Biochemist: The target is a tetratricopeptide repeat protein from Fusobacterium necrophorum, and the binder is a nanobody, numbered sequentially along its chain.

Target sequence: MNKAIDLADDIVSVTQAYCILGEYYFIHRNYQEAFSCFSWILDRAEDLEEEFDDLLSEEINRADVLLELMERYSLHG

Starting nanobody: QVQLVESGGGLVQAGGSLRLSCAASGFTIRPSMMRWYRQAPGKEREWVAAIFVRRGKPYYADSVKGRFTISRDNAKNTVYLQMNSLKPEDTAVYYCNVVEMGPTPSYDQYWGQGTQVTVSA

Here is the predicted structure of the unmutated complex.
């Protein structure tokens, strides 16, 4: 998982990889790791949207939905 | 060293309003997400609201949606919680929380010491 991220050489590929990794962590109930991946994406979402328009909109939306779900249901851990 | 200072708590009658503040300083990298939690006596701490410092999109627990508004002042590294239409069940110690984010994903978070909010019937 982390090896694919280490090999990514641009921000688009890195963002896509963190979305996949975040979902992997979420499915395996590694909620802190999932949260960190999704919050990384959301923390820079405006920059991504400004530079790439809607290219990463699915990744941003997925991170947004799953991060909010984790907050609402106190998924920690 | 990251420090969070909450203020604005107090005693208010039901239906009233309070505005909480959380001033943050001492980040090694930068703040990413700031959150409010609350804990009533005998209950577990619960999430109330969150906002990304850079994105500005707010998130709310269902119990406070429509009554509370989280906002930010990035120049002051300060987050606010405007609490309107307060109910006795909002009585709790309110805690500020901040997540710090670097160039790679991390889950480094810090807590304030809390500010008491008491809503009388």
């Amino acid at each position: 998982m982390n090896k694919a991220i280490d090999l990514a050489d641009d921000i688009v590929s890195v963002t896509q990889a963190y979305c996949i990794l975040g979902e992997y962590y979420f499915i395996h109930r590694n909620y802190q790791e999932a949260f960190s991946c999704f919050s990384w994406i959301l923390d820079r979402a405006e920059d991504l949207e400004e530079e790439f328009d809607d290219l990463l909109s699915e990744e941003i939306n997925r991170a947004d939905v799953l991060l909010e779900l984790m907050e609402r249901y106190s998924l920690h851990g | 060293q990251v420090q969070l200072v909450e203020s604005g708590g107090g005693l208010v009658q039901a239906g009233g309003s309070l505005r909480l503040s959380c001033a943050a300083s001492g980040f090694t990298i930068r703040p990413s997400m700031m959150r409010w939690y609350r804990q009533a006596p005998g209950k577990e701490r619960e999430w109330v609201a969150a906002i990304f410092v850079r994105r500005g999109k707010p998130y709310y627990a269902d119990s406070v949606k429509g009554r509370f508004t989280i906002s930010r002042d990035n120049a002051k590294n300060t987050v606010y919680l405007q609490m309107n239409s307060l109910k006795p069940e909002d009585t709790a110690v309110y805690y500020c929380n901040v997540v710090e984010m670097g160039p790679t994903p991390s889950y480094d978070q810090y807590w304030g010491q809390g500010t008491q909010v008491t809503v009388s019937a």

What is the site like?

Structural biologist: It is largely helical. The target offers hydrophobic side chains, including F35, W40, L42 and L67, among acidic ones such as D43, D47, D64 and E71. All structures and binding effects here are inferred by computation, not observed.

Biochemist: Each trial is compared with the reference, the best design so far. What does K57→Y do in the binder's CDR2?

Structural biologist: It is expected to reduce affinity. K57 lies against the target's D64 and forms a salt bridge with it, whereas tyrosine only grazes D64. Losing that charge pair is the likely cost.

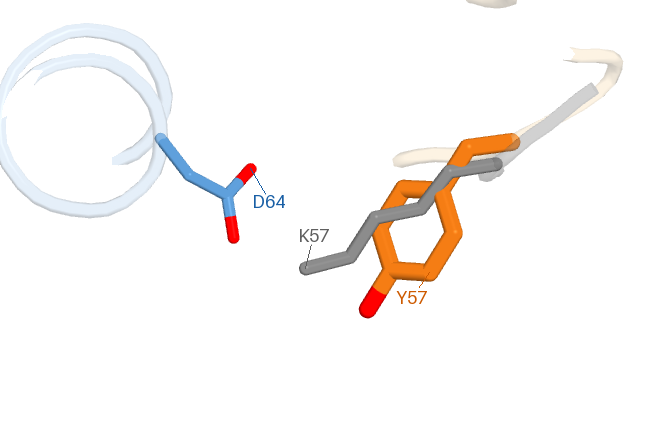
K57→Y beside the target's D64, with the old side chain gray, the new one orange and target residues blue, as in all close-ups. Each close-up shows one of several predicted models, with close polar atoms joined by dashes; some don't hold up in repeat predictions, and the text doesn't count them.

Biochemist: And R55→Y, in the same loop?

Structural biologist: That variant is a poorer predicted binder. Arginine reaches the target's L42, A45 and E46 and pairs with D64. Tyrosine keeps only L42 and A45, apparently gaining nothing here to offset the lost salt bridge.

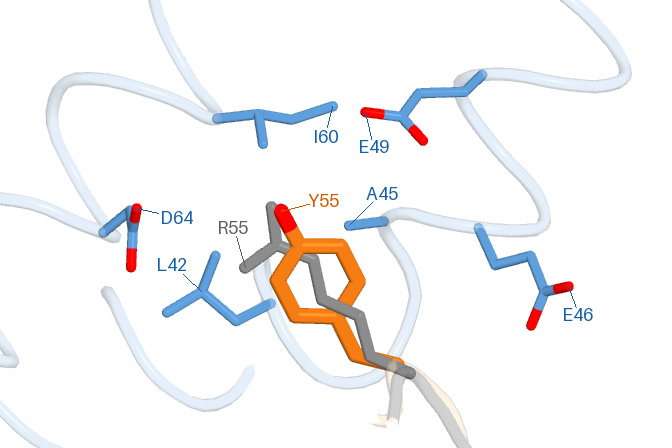
R55→Y with the target's L42, A45, E46, E49, I60 and D64.

Biochemist: What about F52→Y and K57→Q in CDR2, with T104→A in CDR3?

Structural biologist: Together they are expected to hurt badly, and the nanobody cannot be placed reliably. In the reference, F52 nestles among the target's S39, L42, D43 and L67, where an added hydroxyl may not fit. Glutamine also lacks the charge that pairs with D64, while T104 has little contact to lose. The effects cannot be separated.

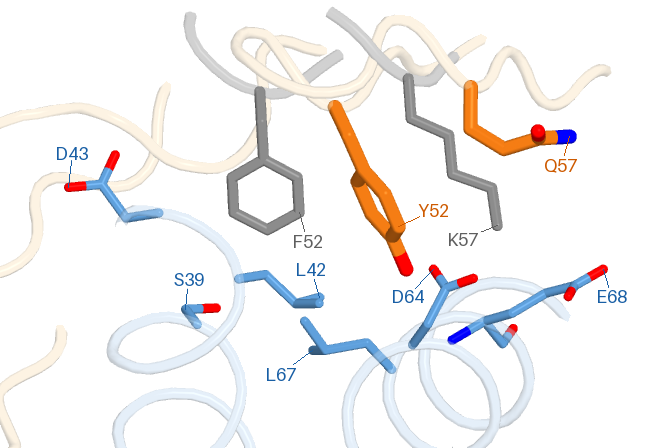
F52→Y and K57→Q near the target's S39, L42, D43, D64, L67 and E68.

Biochemist: Suppose F52→Y comes with R35→L in CDR1 and Y59→H in CDR2.

Structural biologist: This is expected to be a much weaker binder, with no dependable binding geometry. Leucine cannot reproduce R35's salt bridge to the target's E71. Y59 hydrogen-bonds to D64 and rests against E68, which a shorter histidine may struggle to do. F52→Y remains a suspect too.

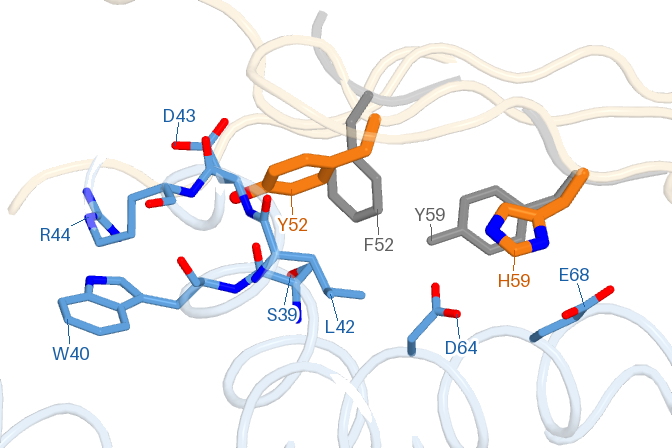
F52→Y and Y59→H, overlaid on the reference pose, near target residues including L42, D43, D64 and E68.

Biochemist: How does M101→L fare in CDR3?

Structural biologist: It is computed to be unfavorable. Methionine touches the target's S39 and W40, but leucine retains only S39. Although the binder's R35 and V99 gain contact with the target's F35, a long, flexible chain seems better suited to reaching the tryptophan.

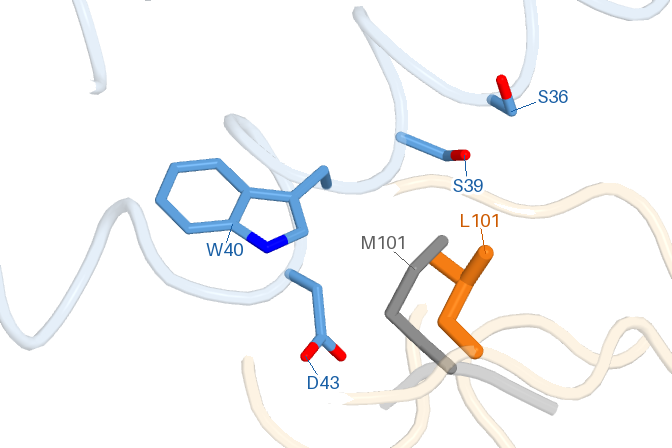
M101→L with the target's S36, S39, W40 and D43.

Biochemist: And T104→G, further along that loop?

Structural biologist: Predicted affinity is essentially unchanged, so the reference stays. Threonine only brushes the target's Y18 and W40, and glycine brushes W40. Other contacts shuffle: the binder's P105, for example, gains a backbone hydrogen bond to the target's S36 and loses touch with C37. The threonine side chain appears to contribute little.

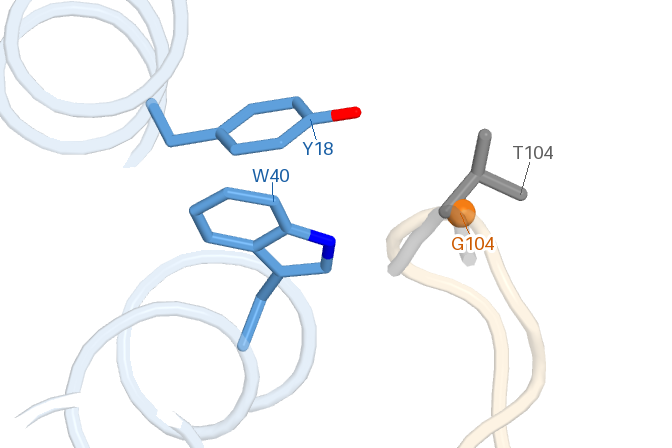
T104→G near the target's Y18 and W40.

Biochemist: Next come P31→I and S32→G in CDR1, with Y107→L in CDR3.

Structural biologist: They are expected to reduce affinity sharply, leaving the complex uncertain. S32 normally hydrogen-bonds to the target's D43, and Y107 lies against Q32 and F35. The replacements remove that serine hydroxyl and the aromatic ring. P31 has no consistent contact, but losing a proline while adding a glycine could loosen the loop.

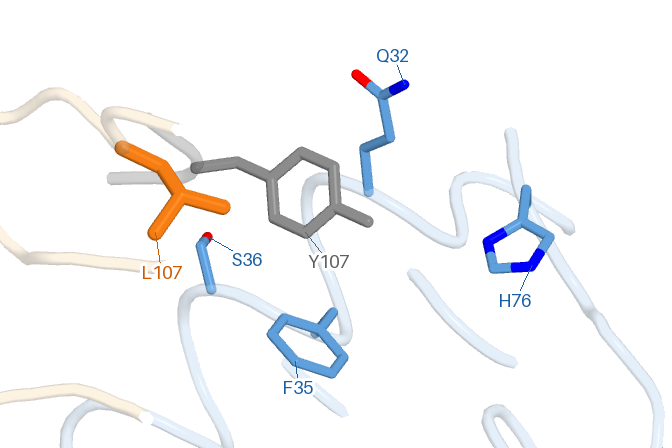
Y107→L, overlaid on the reference pose, with the target's Q32, F35, S36 and H76.

Biochemist: What happens with R35→Y and T104→K?

Structural biologist: The pair is computed to be strongly unfavorable, and no convincing pose emerges. Tyrosine gives up the charge that pairs with the target's E71. Position 104 tolerates glycine, but a long, charged lysine near the target's Y18 and W40 could be a separate problem.

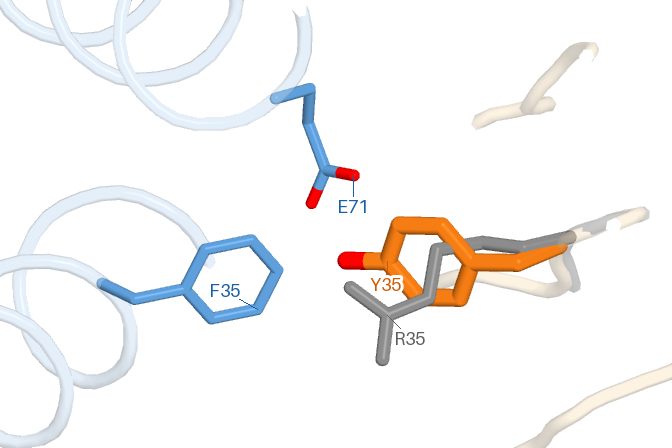
R35→Y, overlaid on the reference pose, with the target's F35 and E71.

Biochemist: And R35→Y with P105→F in CDR3?

Structural biologist: That is a far poorer predicted binder, again without a trustworthy placement. Besides removing the partner for E71, it swaps out a compact proline tucked among the target's Y18, S36, C37 and W40. Phenylalanine may crowd that space or reshape the loop.

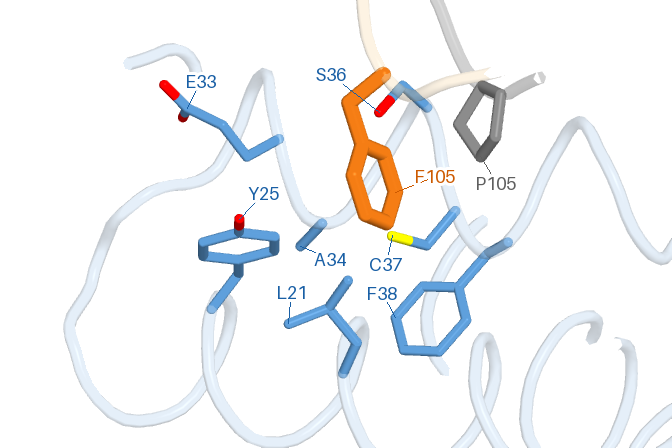
P105→F, overlaid on the reference pose, near target residues including L21, Y25, S36 and C37.

Biochemist: What of R30→Y in CDR1 together with R55→Y?

Structural biologist: The combination is expected to hurt greatly, and the docking is unresolved. R30 forms a salt bridge with the target's D43, though it also sits near the like-charged R44, and R55 pairs with D64. Removing both charges from an acidic site plausibly costs more than removing one.

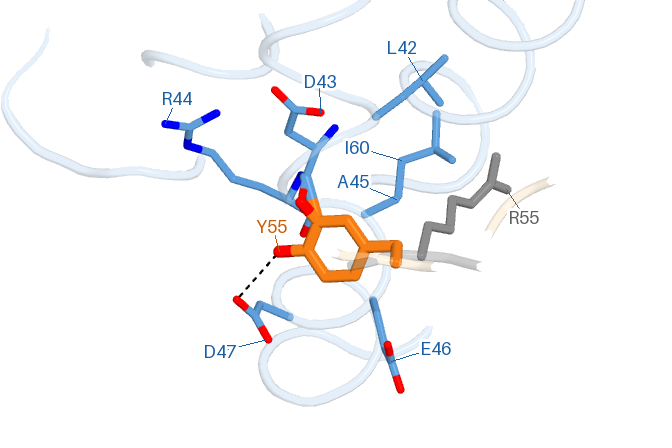
R55→Y near target residues including L42, A45, E46 and I60.

Biochemist: How about I29→S in CDR1?

Structural biologist: It is expected to enhance affinity, and it becomes the reference. Neither residue touches the target consistently, so the effect is probably indirect. The binder's V99, M101 and Y107 gain contacts with the target's F35, D43 and S36, respectively, and R30 is no longer close to the target's R44. The loops may be settling differently.

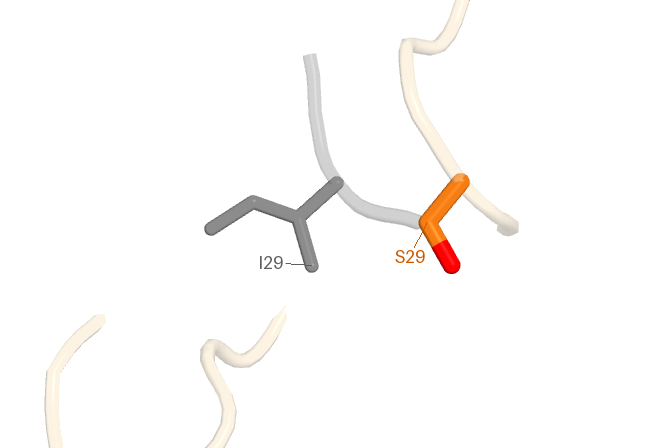
I29→S, with no target residue close enough to be drawn.

Biochemist: With S29 in place, what do M33→Y in CDR1, R55→Y in CDR2 and P103→D in CDR3 do?

Structural biologist: This is expected to be a stronger binder, and all three carry forward. Methionine touches only the target's F35, while Y33 spans F35, L67 and E71 and hydrogen-bonds to E71. Position 55 trades its D64 salt bridge for contact with L42, A45 and E46 and a hydrogen bond to E49. D103 preserves the backbone hydrogen bond to W40.

Biochemist: How does that square with R55→Y alone?

Structural biologist: Y55 makes more contacts here, so its value may depend on its surroundings. The other replacements could also be outweighing a cost, and none can take sole credit.

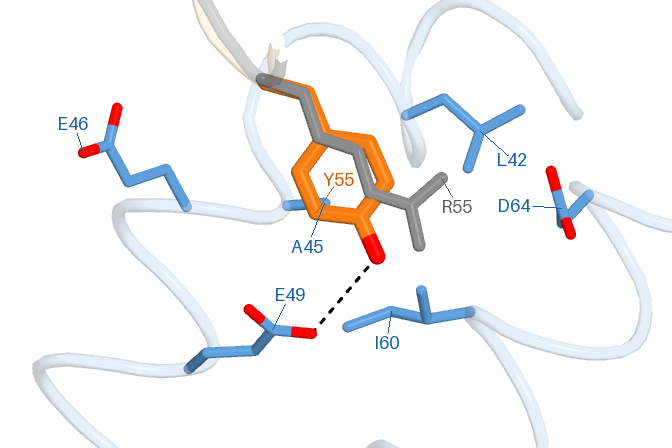
R55→Y with the target's L42, A45, E46, E49, I60 and D64.

Biochemist: On that reference, what about P58→T in CDR2 and V99→I in CDR3?

Structural biologist: They are expected to help, and both join the reference. Position 58 has no lasting target contact either way. Isoleucine meets the target's F35 as valine does, perhaps more snugly with its extra carbon. The binder's D103 also gains a salt bridge to the target's R44, though which replacement enables it is unclear.

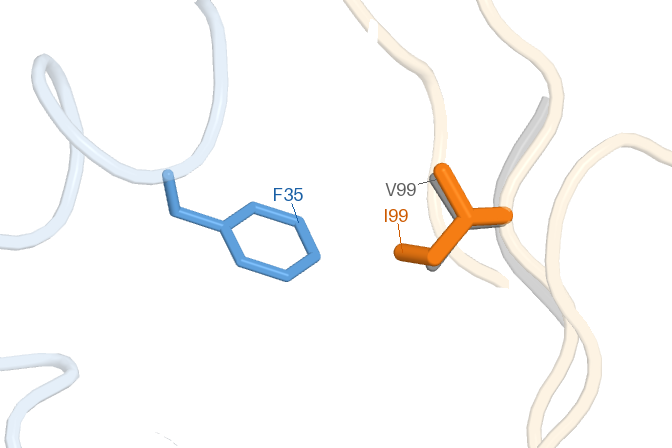
V99→I beside the target's F35.

Biochemist: Then Y55→I, with I99→L and G102→S in CDR3?

Structural biologist: The set is computed to be unfavorable. Y55 now covers the target's L42, A45, E46 and I60 and hydrogen-bonds to E49, while isoleucine keeps only E46. Serine loses the backbone hydrogen bond that G102 makes to R44, possibly because that loop shape needs glycine. Leucine still reaches F35, so the visible losses lie at 55 and 102.

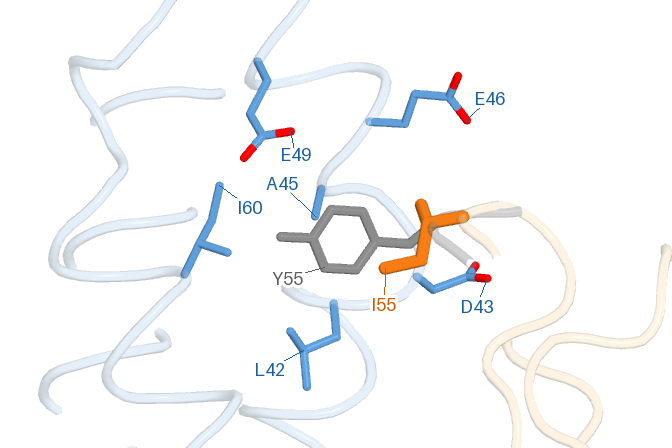
Y55→I near the target's L42, D43, A45, E46, E49 and I60.

Biochemist: What if Y55→R restores the arginine, alongside M101→L?

Structural biologist: That is expected to reduce affinity substantially. Arginine touches only the target's A45 and E46, and it does not recover the D64 salt bridge. Leucine again misses W40. The binder's S32 also loses its hold on D43, and D103 its pairing with R44, suggesting a disturbance across all three loops.

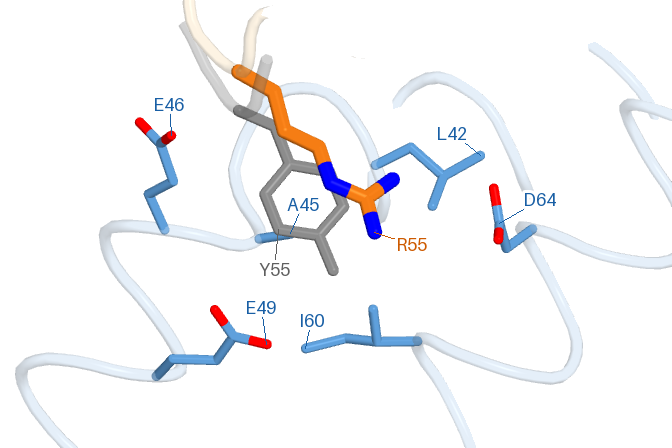
Y55→R with the target's L42, A45, E46, E49, I60 and D64.

Biochemist: And R35→Q with Y59→R?

Structural biologist: The result is a much poorer predicted binder, whose position cannot be pinned down. Neutral glutamine cannot form the salt bridge to the target's E71. Arginine might seem suited to D64 and E68, but it replaces a ring that lies against both, also touches L67 and hydrogen-bonds to D64. Either change could be responsible.

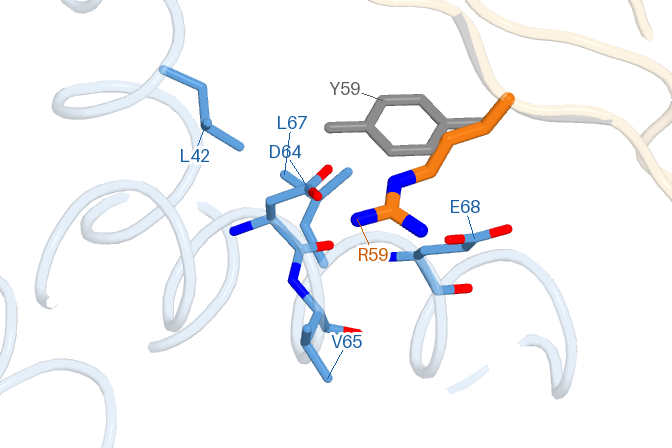
Y59→R, overlaid on the reference pose, with the target's L42, D64, V65, L67 and E68.

Biochemist: What about Y33→M and Y55→R, plus I99→L?

Structural biologist: This is expected to be a far weaker binder. Methionine merely skims the target's F35, L67 and E71, with no hydrogen bond, and arginine retains only A45. L99 keeps F35, but the binder's D103 loses R44. The two tyrosines look valuable in this setting, although leucine may share the blame.

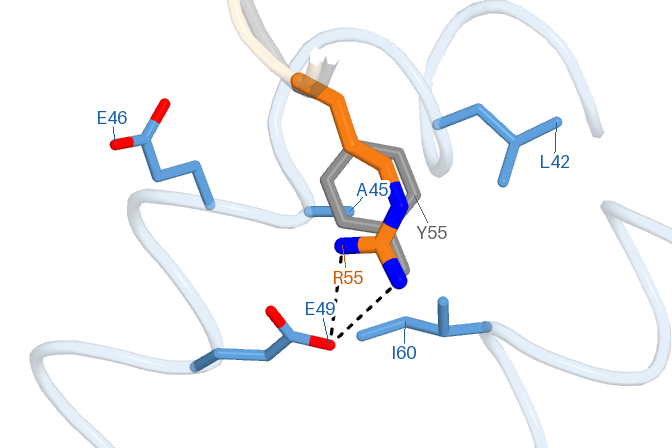
Y55→R near the target's L42, A45, E46, E49 and I60.

Biochemist: How do R30→Y, S32→F and Y33→N fare, all in CDR1?

Structural biologist: They are computed to be highly unfavorable, with no credible arrangement of the complex. The first two remove a salt bridge and a hydrogen bond to the target's D43, putting bulky rings near its charge. Asparagine is probably too short to span F35, L67 and E71.

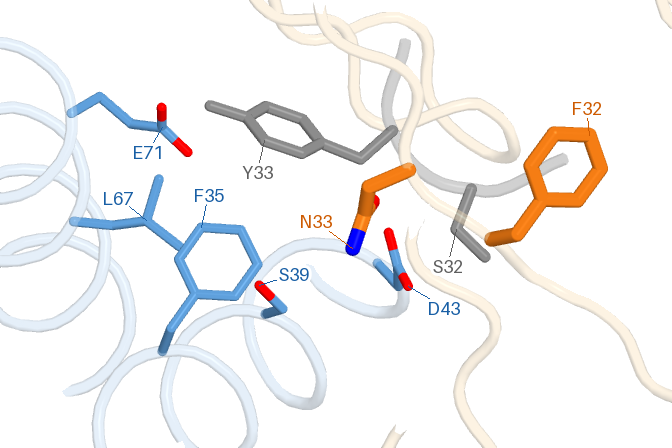
Y33→N and S32→F with the target's F35, S39, D43, L67 and E71.

Biochemist: And R35→T with Y59→I?

Structural biologist: These are expected to hurt considerably. Threonine makes no sustained target contact. Isoleucine touches the target's E68 and E71 but abandons D64 and L67. The binder's Y55 picks up a hydrogen bond to D64 while losing E46, and Y33 loses L67, so the rearrangement apparently fails to compensate.

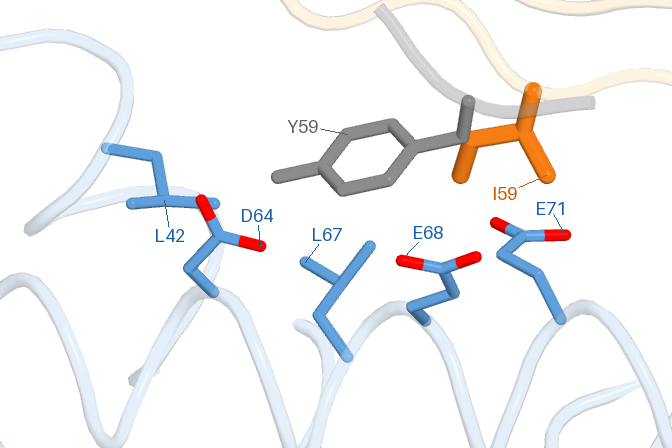
Y59→I with the target's L42, D64, L67, E68 and E71.

Biochemist: Which design comes out best overall?

Structural biologist: The one carrying I29→S, M33→Y, R55→Y, P58→T, V99→I and P103→D. It is expected to be a much stronger binder than the start, and its interface is predicted with confidence.

Final sequence: QVQLVESGGGLVQAGGSLRLSCAASGFTSRPSYMRWYRQAPGKEREWVAAIFVRYGKTYYADSVKGRFTISRDNAKNTVYLQMNSLKPEDTAVYYCNVIEMGDTPSYDQYWGQGTQVTVSA

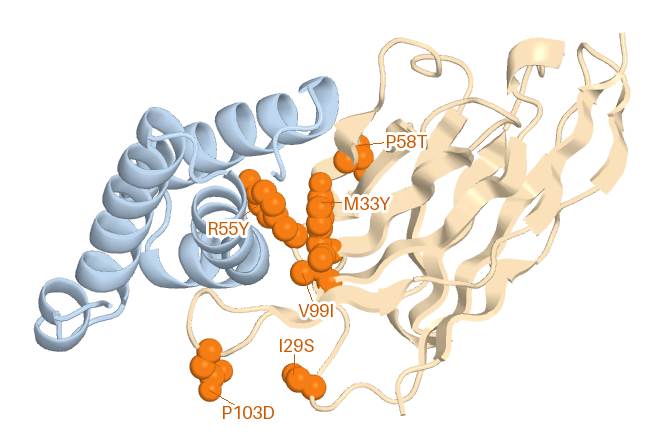
The whole final complex, with the target pale blue, the binder pale orange and the side chains that differ from the start as orange spheres.

Biochemist: So what does this target want from a binder?

Structural biologist: The predictions favor hydrophobic contact interspersed with matched charges. The binder's F52 sits against the target's L42 and L67, I99 and Y107 against F35, and flexible M101 and compact P105 against W40. Tyrosines at 33, 55 and 59 combine broad contact with hydrogen bonds to E71, E49 and D64, though Y55 is favored only alongside other replacements.

Positive side chains at 30, 35, 54 and 57 pair with the target's D43, E71, D47 and D64, while the binder's acidic D62 and D103 meet R72 and R44. Small residues seem to suit 32 and 102, which hydrogen-bond to D43 and R44, and serine is preferred to isoleucine at 29.

The predictions argue against tyrosine at 57 and leucine at 101, each tested alone. They also discourage replacing F52, Y59 and especially R35, whose every replacement accompanies a large predicted loss, though always in combination with other changes.